Scientist: The target is a sigma factor from Nocardia, possibly just one domain of it.

Target sequence: MDGGTSALHRAVDAAARGDGDALGALLEQVRPFVTRYCRARLGTGPADAVATGICADLLTALPRFRESGGSFLAFAYRIASRTVADVLRRRGASSPEPLGELPESQREVLVLRLVLGLSADETARALHTTIGVVRVTQHRALDTLRTTLAA

The starting minibinder has 92 residues: MISKSLQERFKSLSDDDRTLLIISVVKRFYDSFDDDQKKEAVKRVFEVLDDFDPDNLEDFFEDFYRVMEDVFGDDFGDVDLDELFERYLERL

Modelled complex:
Amino acid sequence: MDGGTSALHRAVDAAARGDGDALGALLEQVRPFVTRYCRARLGTGPADAVATGICADLLTALPRFRESGGSFLAFAYRIASRTVADVLRRRGASSPEPLGELPESQREVLVLRLVLGLSADETARALHTTIGVVRVTQHRALDTLRTTLAA
Amino acid sequence: MISKSLQERFKSLSDDDRTLLIISVVKRFYDSFDDDQKKEAVKRVFEVLDDFDPDNLEDFFEDFYRVMEDVFGDDFGDVDLDELFERYLERL
């Protein structure tokens, strides 16, 4: 979604300047991203309410989010992943999706690459690592997924 | 069937990138599925990928489309696959 990433950056810039239409456009783009992450990690039950809370947190943080080596999506991922981890810990729950059986690093790479549609470069930025590490972890994750599904 | 140009770009990908692209296409259609249906869809697509032969791209895509039509029915047929593949190729 290269076009989506560029449009997202433009929406962030305009929203930070107080453009209400840009704020709406930002929500339209980021809400599906956050919702898909929450559903991938929490299942359908609590995911939408948790995603709404994360989106509110992101909008509150928007004036402070300016210059970053990463993208706004990387920032959104960090907030979403922390919130979801806290929800799972407090509820004593496990992830119900096929990816939930993967080791954490492998799961998060596949969630970012497959569920959220980030490029390898965007994934590396979100995880504060390199494209090379992302590709090695992706390889291992795909092998683990294949093995887990081959029952 | 996606264009021959896109098929050649797909052929030039690493095994991991081909797998990632194909699974990304599958996930585009399975949002309404329960967890067991999602696992089955991905499992069937791995079986097609395991038989990938770069010298026989048409057979691969025929098999892939057969699986996608079997699993997703008309939902698969209603989408511009050239546009979808192009988009995912750009993100690799």
């Amino acid at each position: 979604m290269d076009g989506g990433t560029s449009a997202l950056h433009r929406a962030v810039d305009a929203a930070a300047r107080g453009d209400g239409d840009a704020l709406g456009a930002l929500l339209e783009q980021v809400r599906p991203f956050v919702t898909r992450y929450c559903r991938a990690r929490l299942g359908t039950g609590p995911a939408d309410a948790v995603a709404t809370g994360i989106c509110a947190d992101l909008l509150t943080a928007l004036p402070r989010f300016r210059e970053s080596g990463g993208s706004f999506l990387a920032f959104a991922y960090r907030i979403a992943s922390r919130t979801v981890a806290d929800v799972l810990r407090r509820r004593g729950a496990s992830s119900p999706e096929p990816l939930g059986e993967l080791p954490e690093s492998q799961r998060e790479v596949l969630v970012l690459r497959l569920v959220l549609g980030l490029s390898a470069d965007e994934t590396a930025r979100a995880l504060h690592t390199t494209i090379g590490v992302v590709r090695v972890t992706q390889h291992r994750a795909l092998d683990t997924l294949r093995t887990t599904l081959a029952a | 069937m996606i264009s021959k140009s896109l098929q050649e770009r797909f052929k030039s990908l690493s095994d991991d990138d081909r797998t990632l692209l194909i699974i990304s296409v599958v996930k585009r259609f399975y949002d309404s599925f329960d967890d067991d249906q999602k696992k089955e869809a991905v499992k069937r697509v791995f079986e097609v990928l395991d038989d990938f032969d770069p010298d026989n791209l048409e057979d691969f895509f025929e098999d892939f489309y057969r699986v996608m039509e079997d699993v997703f029915g008309d939902d698969f047929g209603d989408v511009d696959l050239d546009e979808l593949f192009e988009r995912y190729l750009e993100r690799l």

What is the site like?

Colleague: It combines hydrophobic patches around target P98, L114 and L149 with polar residues such as R135 and H139. The binder meets it mainly through helices 2 and 3 and its C-terminus. All structures and binding changes here are computed, not measured.

Scientist: Judge the binder variant D16->R/E90->D/L92->H: does predicted binding drop?

Colleague: Yes, sharply. In the parent, D16 hydrogen-bonds to target H139 and L92's backbone to target R135, while E90 has no lasting contact. The variant cannot be placed reliably, so the cause is uncertain, though arginine may be repelled near R135.

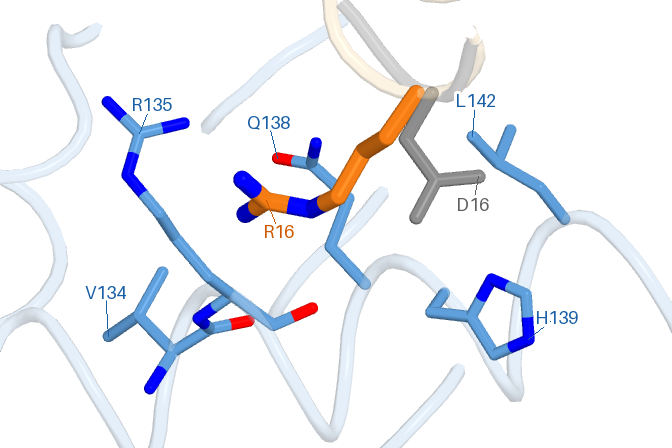
D16->R on the parent's pose near target R135, H139 and L142, with the old side chain gray, the new orange and target residues blue. Each close-up shows one of several predicted models, with close polar atoms joined by dashes; only those that persist from model to model count as bonds in the text.

Scientist: Assess whether D17->S/L20->R damages binding.

Colleague: It does; predicted binding suffers badly. Binder D17 forms a salt bridge with target R135, and L20 rests against target R113 and L114. Again no reliable pose emerges. Serine removes a charge partner, and arginine plausibly clashes electrically with R113.

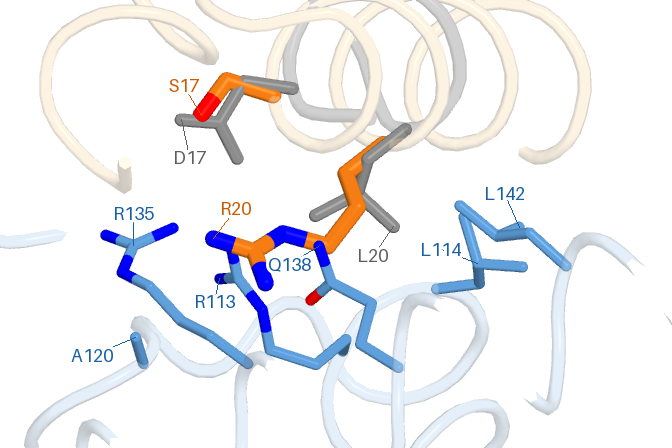
D17->S/L20->R on the parent's pose, near target R113, L114 and R135.

Scientist: How should K27->F/K43->R rank against the parent?

Colleague: Far above it in predicted binding. Binder K27 reaches target L114 and V115; phenylalanine adds P98 and L99, apparently suiting this hydrophobic patch. Position 43 touches target L149 either way, and binder D31 gains a salt bridge with target R39. The contacts point to F27, though it is not tested alone. Both substitutions carry forward.

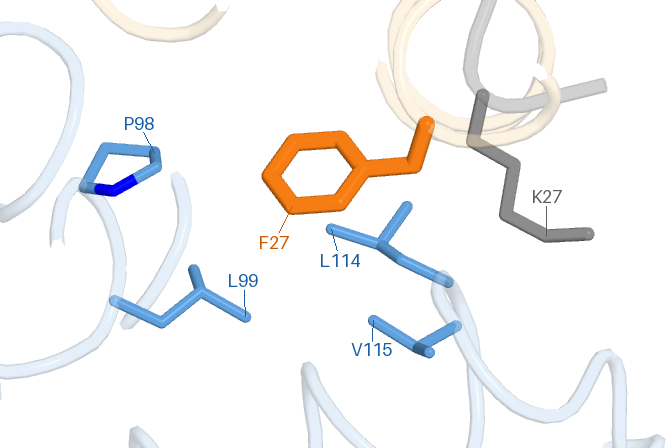
K27->F beside target P98, L99, L114 and V115.

Scientist: After Y30->Q/K38->I/K39->T, does the binder attach better?

Colleague: Yes, it is predicted to attach better. Binder Y30 lies against target R39, A40 and V115, whereas glutamine only grazes the latter two. I38 and T39 keep the lysines' contact with target P98, but T39 gives up E97 and L149. Fewer contacts do not explain a gain; perhaps compact, uncharged side chains suit the proline. This becomes the parent.

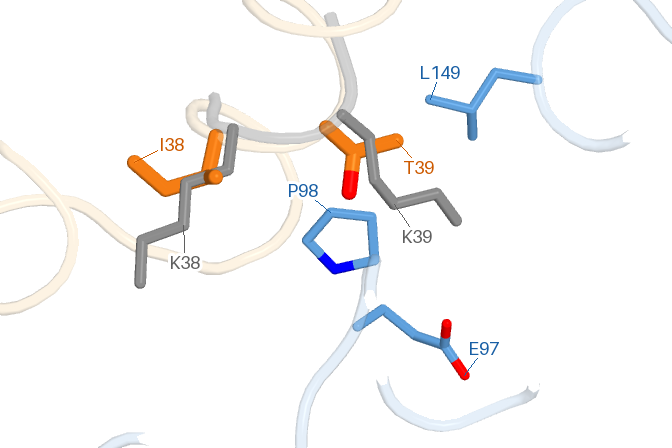
K38->I/K39->T near target E97, P98 and L149.

Scientist: Is L20->K/Q30->Y/D35->E expected to increase affinity?

Colleague: No; a large decrease is expected. Binder L20 loses target R113, L114 and Q138, and position 35 loses P96 and its hydrogen bond to E97's backbone. Y30 finds no partner, and the binder shifts. A second positive charge at 20 accompanying a loss makes lysine the suspect.

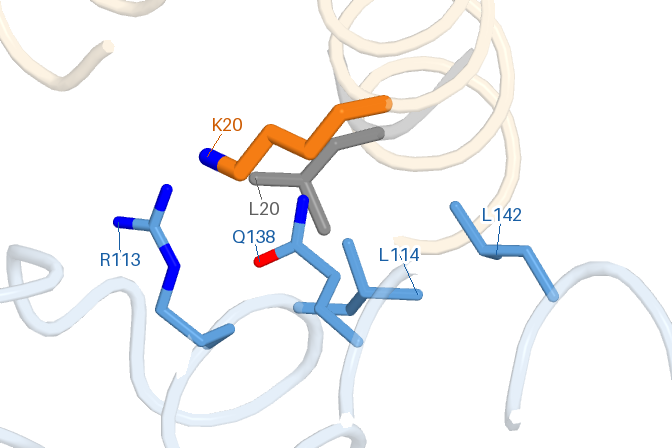
L20->K near target R113, L114, Q138 and L142.

Scientist: Judge D16->I/D35->E/R43->N: does binding drop?

Colleague: Yes, steeply in the prediction. Binder I16 still touches target H139 but cannot hydrogen-bond through its side chain. E35 loses the bond to target E97's backbone, N43 stays against L149, and the D17 salt bridge disappears. Lost polar pairing may be responsible.

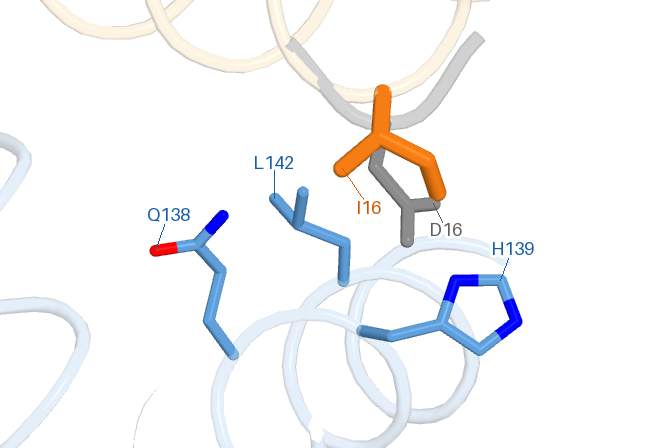
D16->I beside target Q138, H139 and L142.

Scientist: Assess whether I2->L/L57->V damages binding.

Colleague: It doesn't; predicted binding is stable. These conservative swaps, in the binder's N-terminal loop and helix 4, make no persistent target contact before or after. The parent stays.

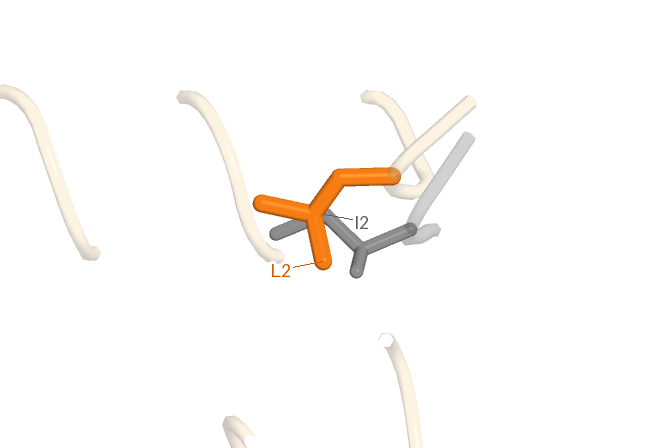
I2->L, with no target residue close enough to draw.

Scientist: Where should V42->F/F46->W rank?

Colleague: Far below the parent in predicted binding. In binder helix 3, F42 trades target L145 for P98, while W46 adds L142 and L149 to L145 and R146. But binder I38 and T39 lose P98, and R43 loses L149. The larger rings probably push their neighbors away.

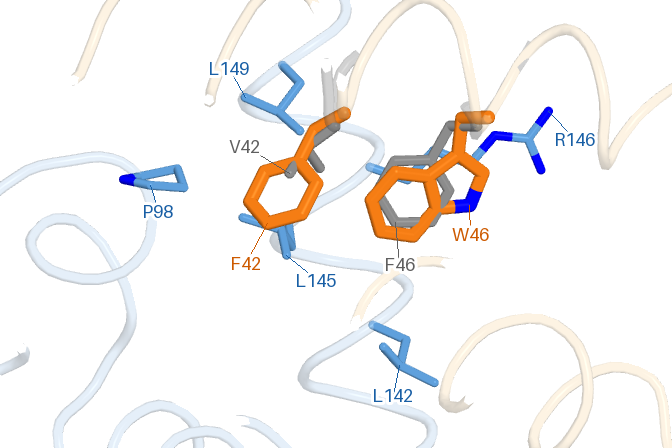
V42->F/F46->W among target P98, L142, L145, R146 and L149.

Scientist: Does L20->I/D35->K/R43->I make it attach better?

Colleague: No, about as before, by prediction. Binder I20 keeps leucine's contacts and adds target L142, I43 still meets L149, and K35 only brushes P96 and E97. Position 20 seems to accept another hydrophobic residue, and D35's hydrogen bond looks dispensable. None is kept.

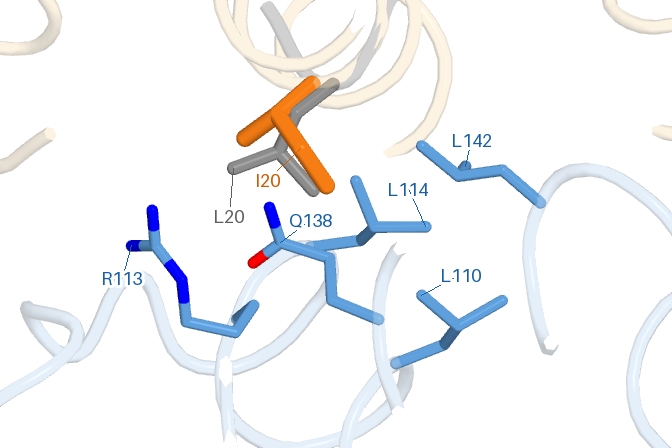
L20->I beside target R113, L114, Q138 and L142.

Scientist: Is L20->K/D31->E/R91->E expected to raise affinity?

Colleague: No; a large fall is expected. Binder R91 loses its salt bridge to target E122 and hydrogen bonds to R113 and G117. The binder repositions, with K20 pairing with target E97 and E31 leaving R39 for R146. Glutamate at 91 could repel E122, but lysine at 20 is already suspect.

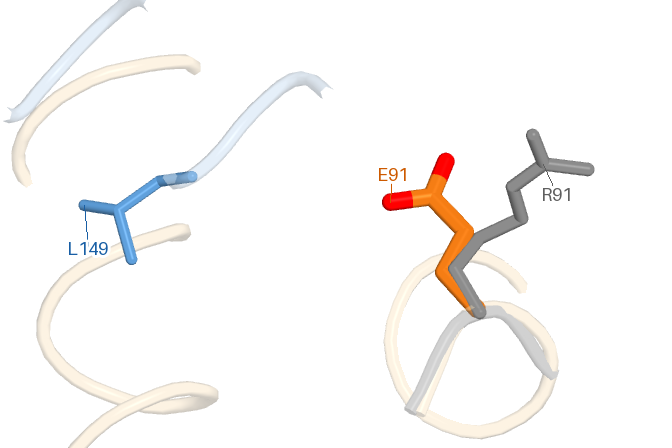
R91->E with the parent laid onto the new pose, near target L149.

Scientist: Judge D17->E/D35->E: does binding drop?

Colleague: No, it is predicted to hold steady. Binder E17 loses the salt bridge to target R135, while E35 keeps P96 and the bond to E97's backbone. So that bridge seems optional, and E35 alone is unlikely to explain the earlier losses. The parent is unchanged.

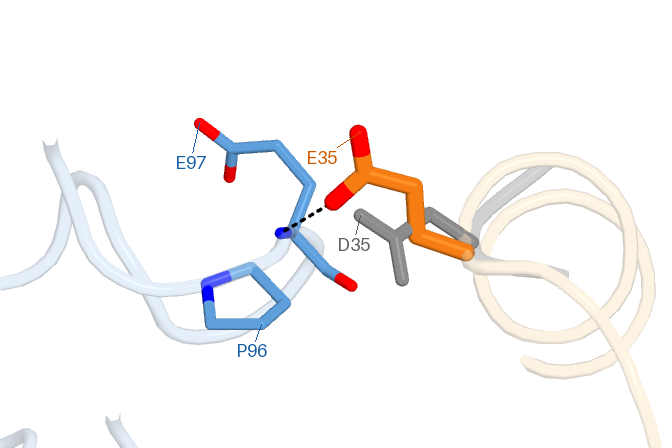
D35->E beside target P96 and E97.

Scientist: Assess whether R91->K/L92->H damages binding.

Colleague: It does; modelled binding suffers greatly. Both binder positions lose their target contacts, including L92's backbone bonds to R113 and R135, and the pose moves. Lysine preserves charge but lacks arginine's branched hydrogen-bonding group, and histidine may seat the terminus differently. Either could be responsible.

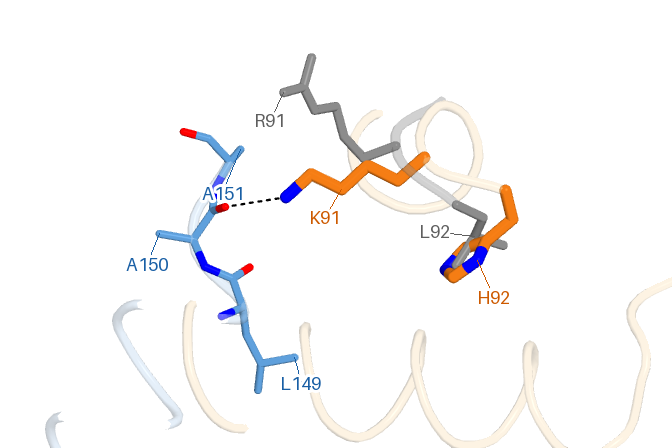
R91->K/L92->H with the parent laid onto the new pose, near target L149, A150 and A151.

Scientist: How should V42->Y/L92->M rank?

Colleague: Far below the parent, the predictions say. Binder Y42, like F42, exchanges target L145 for P98, and binder F27 loses P98 and L99. M92 merely skims target R113, without the backbone bonds. Crowding at 42 and a loosened terminus are both plausible.

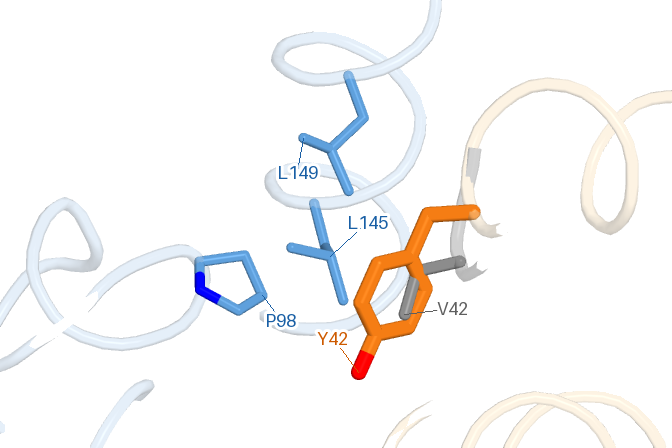
V42->Y near target P98, L145 and L149.

Scientist: After D16->N/L20->F/D50->A, does it attach better?

Colleague: No, predicted attachment is about the same. Binder N16 preserves the hydrogen bond to target H139, suggesting that the bond matters more than the charge. F20 adds target L142, and A50 gives up only a faint contact with R146. The D31 salt bridge also goes. The parent remains.

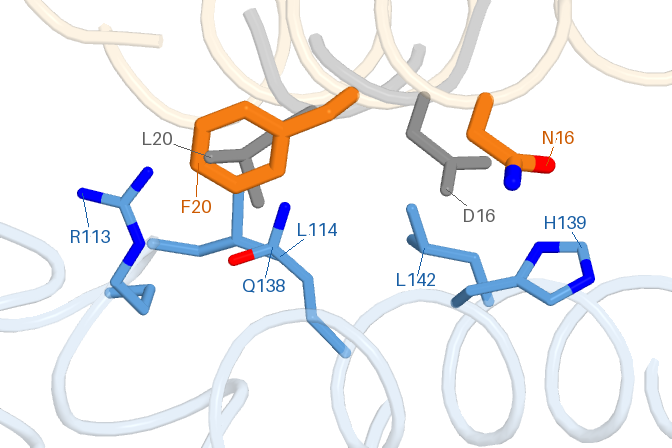
D16->N/L20->F beside target R113, L114, H139 and L142.

Scientist: Is D16->S/D31->V/F46->H expected to increase affinity?

Colleague: No; a decrease is expected. Binder S16 bonds to target Q138 instead of H139, and V31 cannot pair with target R39. H46 still touches target L145 and R146, but its polar ring may suit the leucine less. Their effects cannot be separated.

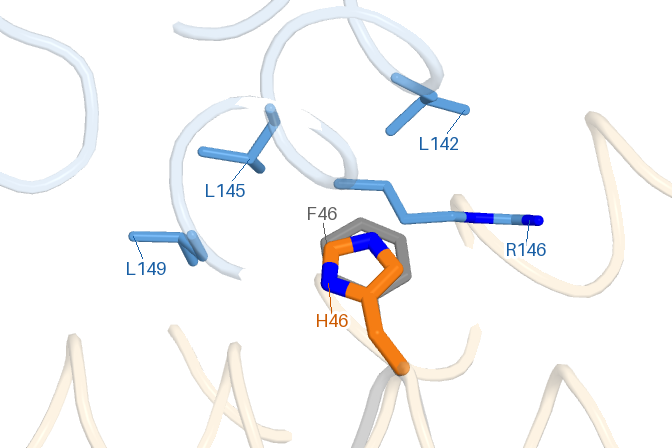
F46->H near target L142, L145, R146 and L149.

Scientist: Which design is best overall?

Colleague: The one carrying K27->F/Y30->Q/K38->I/K39->T/K43->R, with a confidently modelled interface and far better predicted binding than the start: MISKSLQERFKSLSDDDRTLLIISVVFRFQDSFDDDQITEAVRRVFEVLDDFDPDNLEDFFEDFYRVMEDVFGDDFGDVDLDELFERYLERL

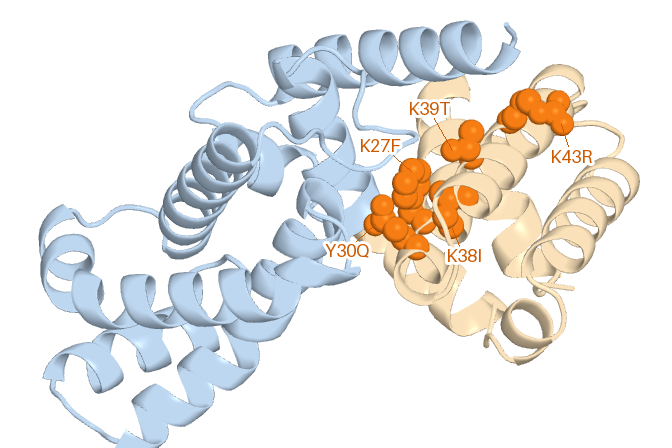
The final complex, with the target pale blue, the binder pale orange and side chains differing from the start as orange spheres.

Scientist: What does this target want from a binder?

Colleague: The predictions favor hydrophobic packing edged by hydrogen bonds. On binder helix 2, that means phenylalanine at 27 against target P98, L99, L114 and V115, leucine, isoleucine or phenylalanine at 20, and aspartate or asparagine at 16 for H139. On helix 3, they favor compact I38 and T39 at target P98, with V42 and F46 against L145. At the terminus, they favor keeping R91 and L92, bonded to target R113, G117, E122 and R135. Binder positions 35 and 43 look more forgiving.

Although the substitutions come in groups, the predictions argue against positive charge at 20, aromatic rings at 42, losing the H139 bond and altering the two C-terminal residues.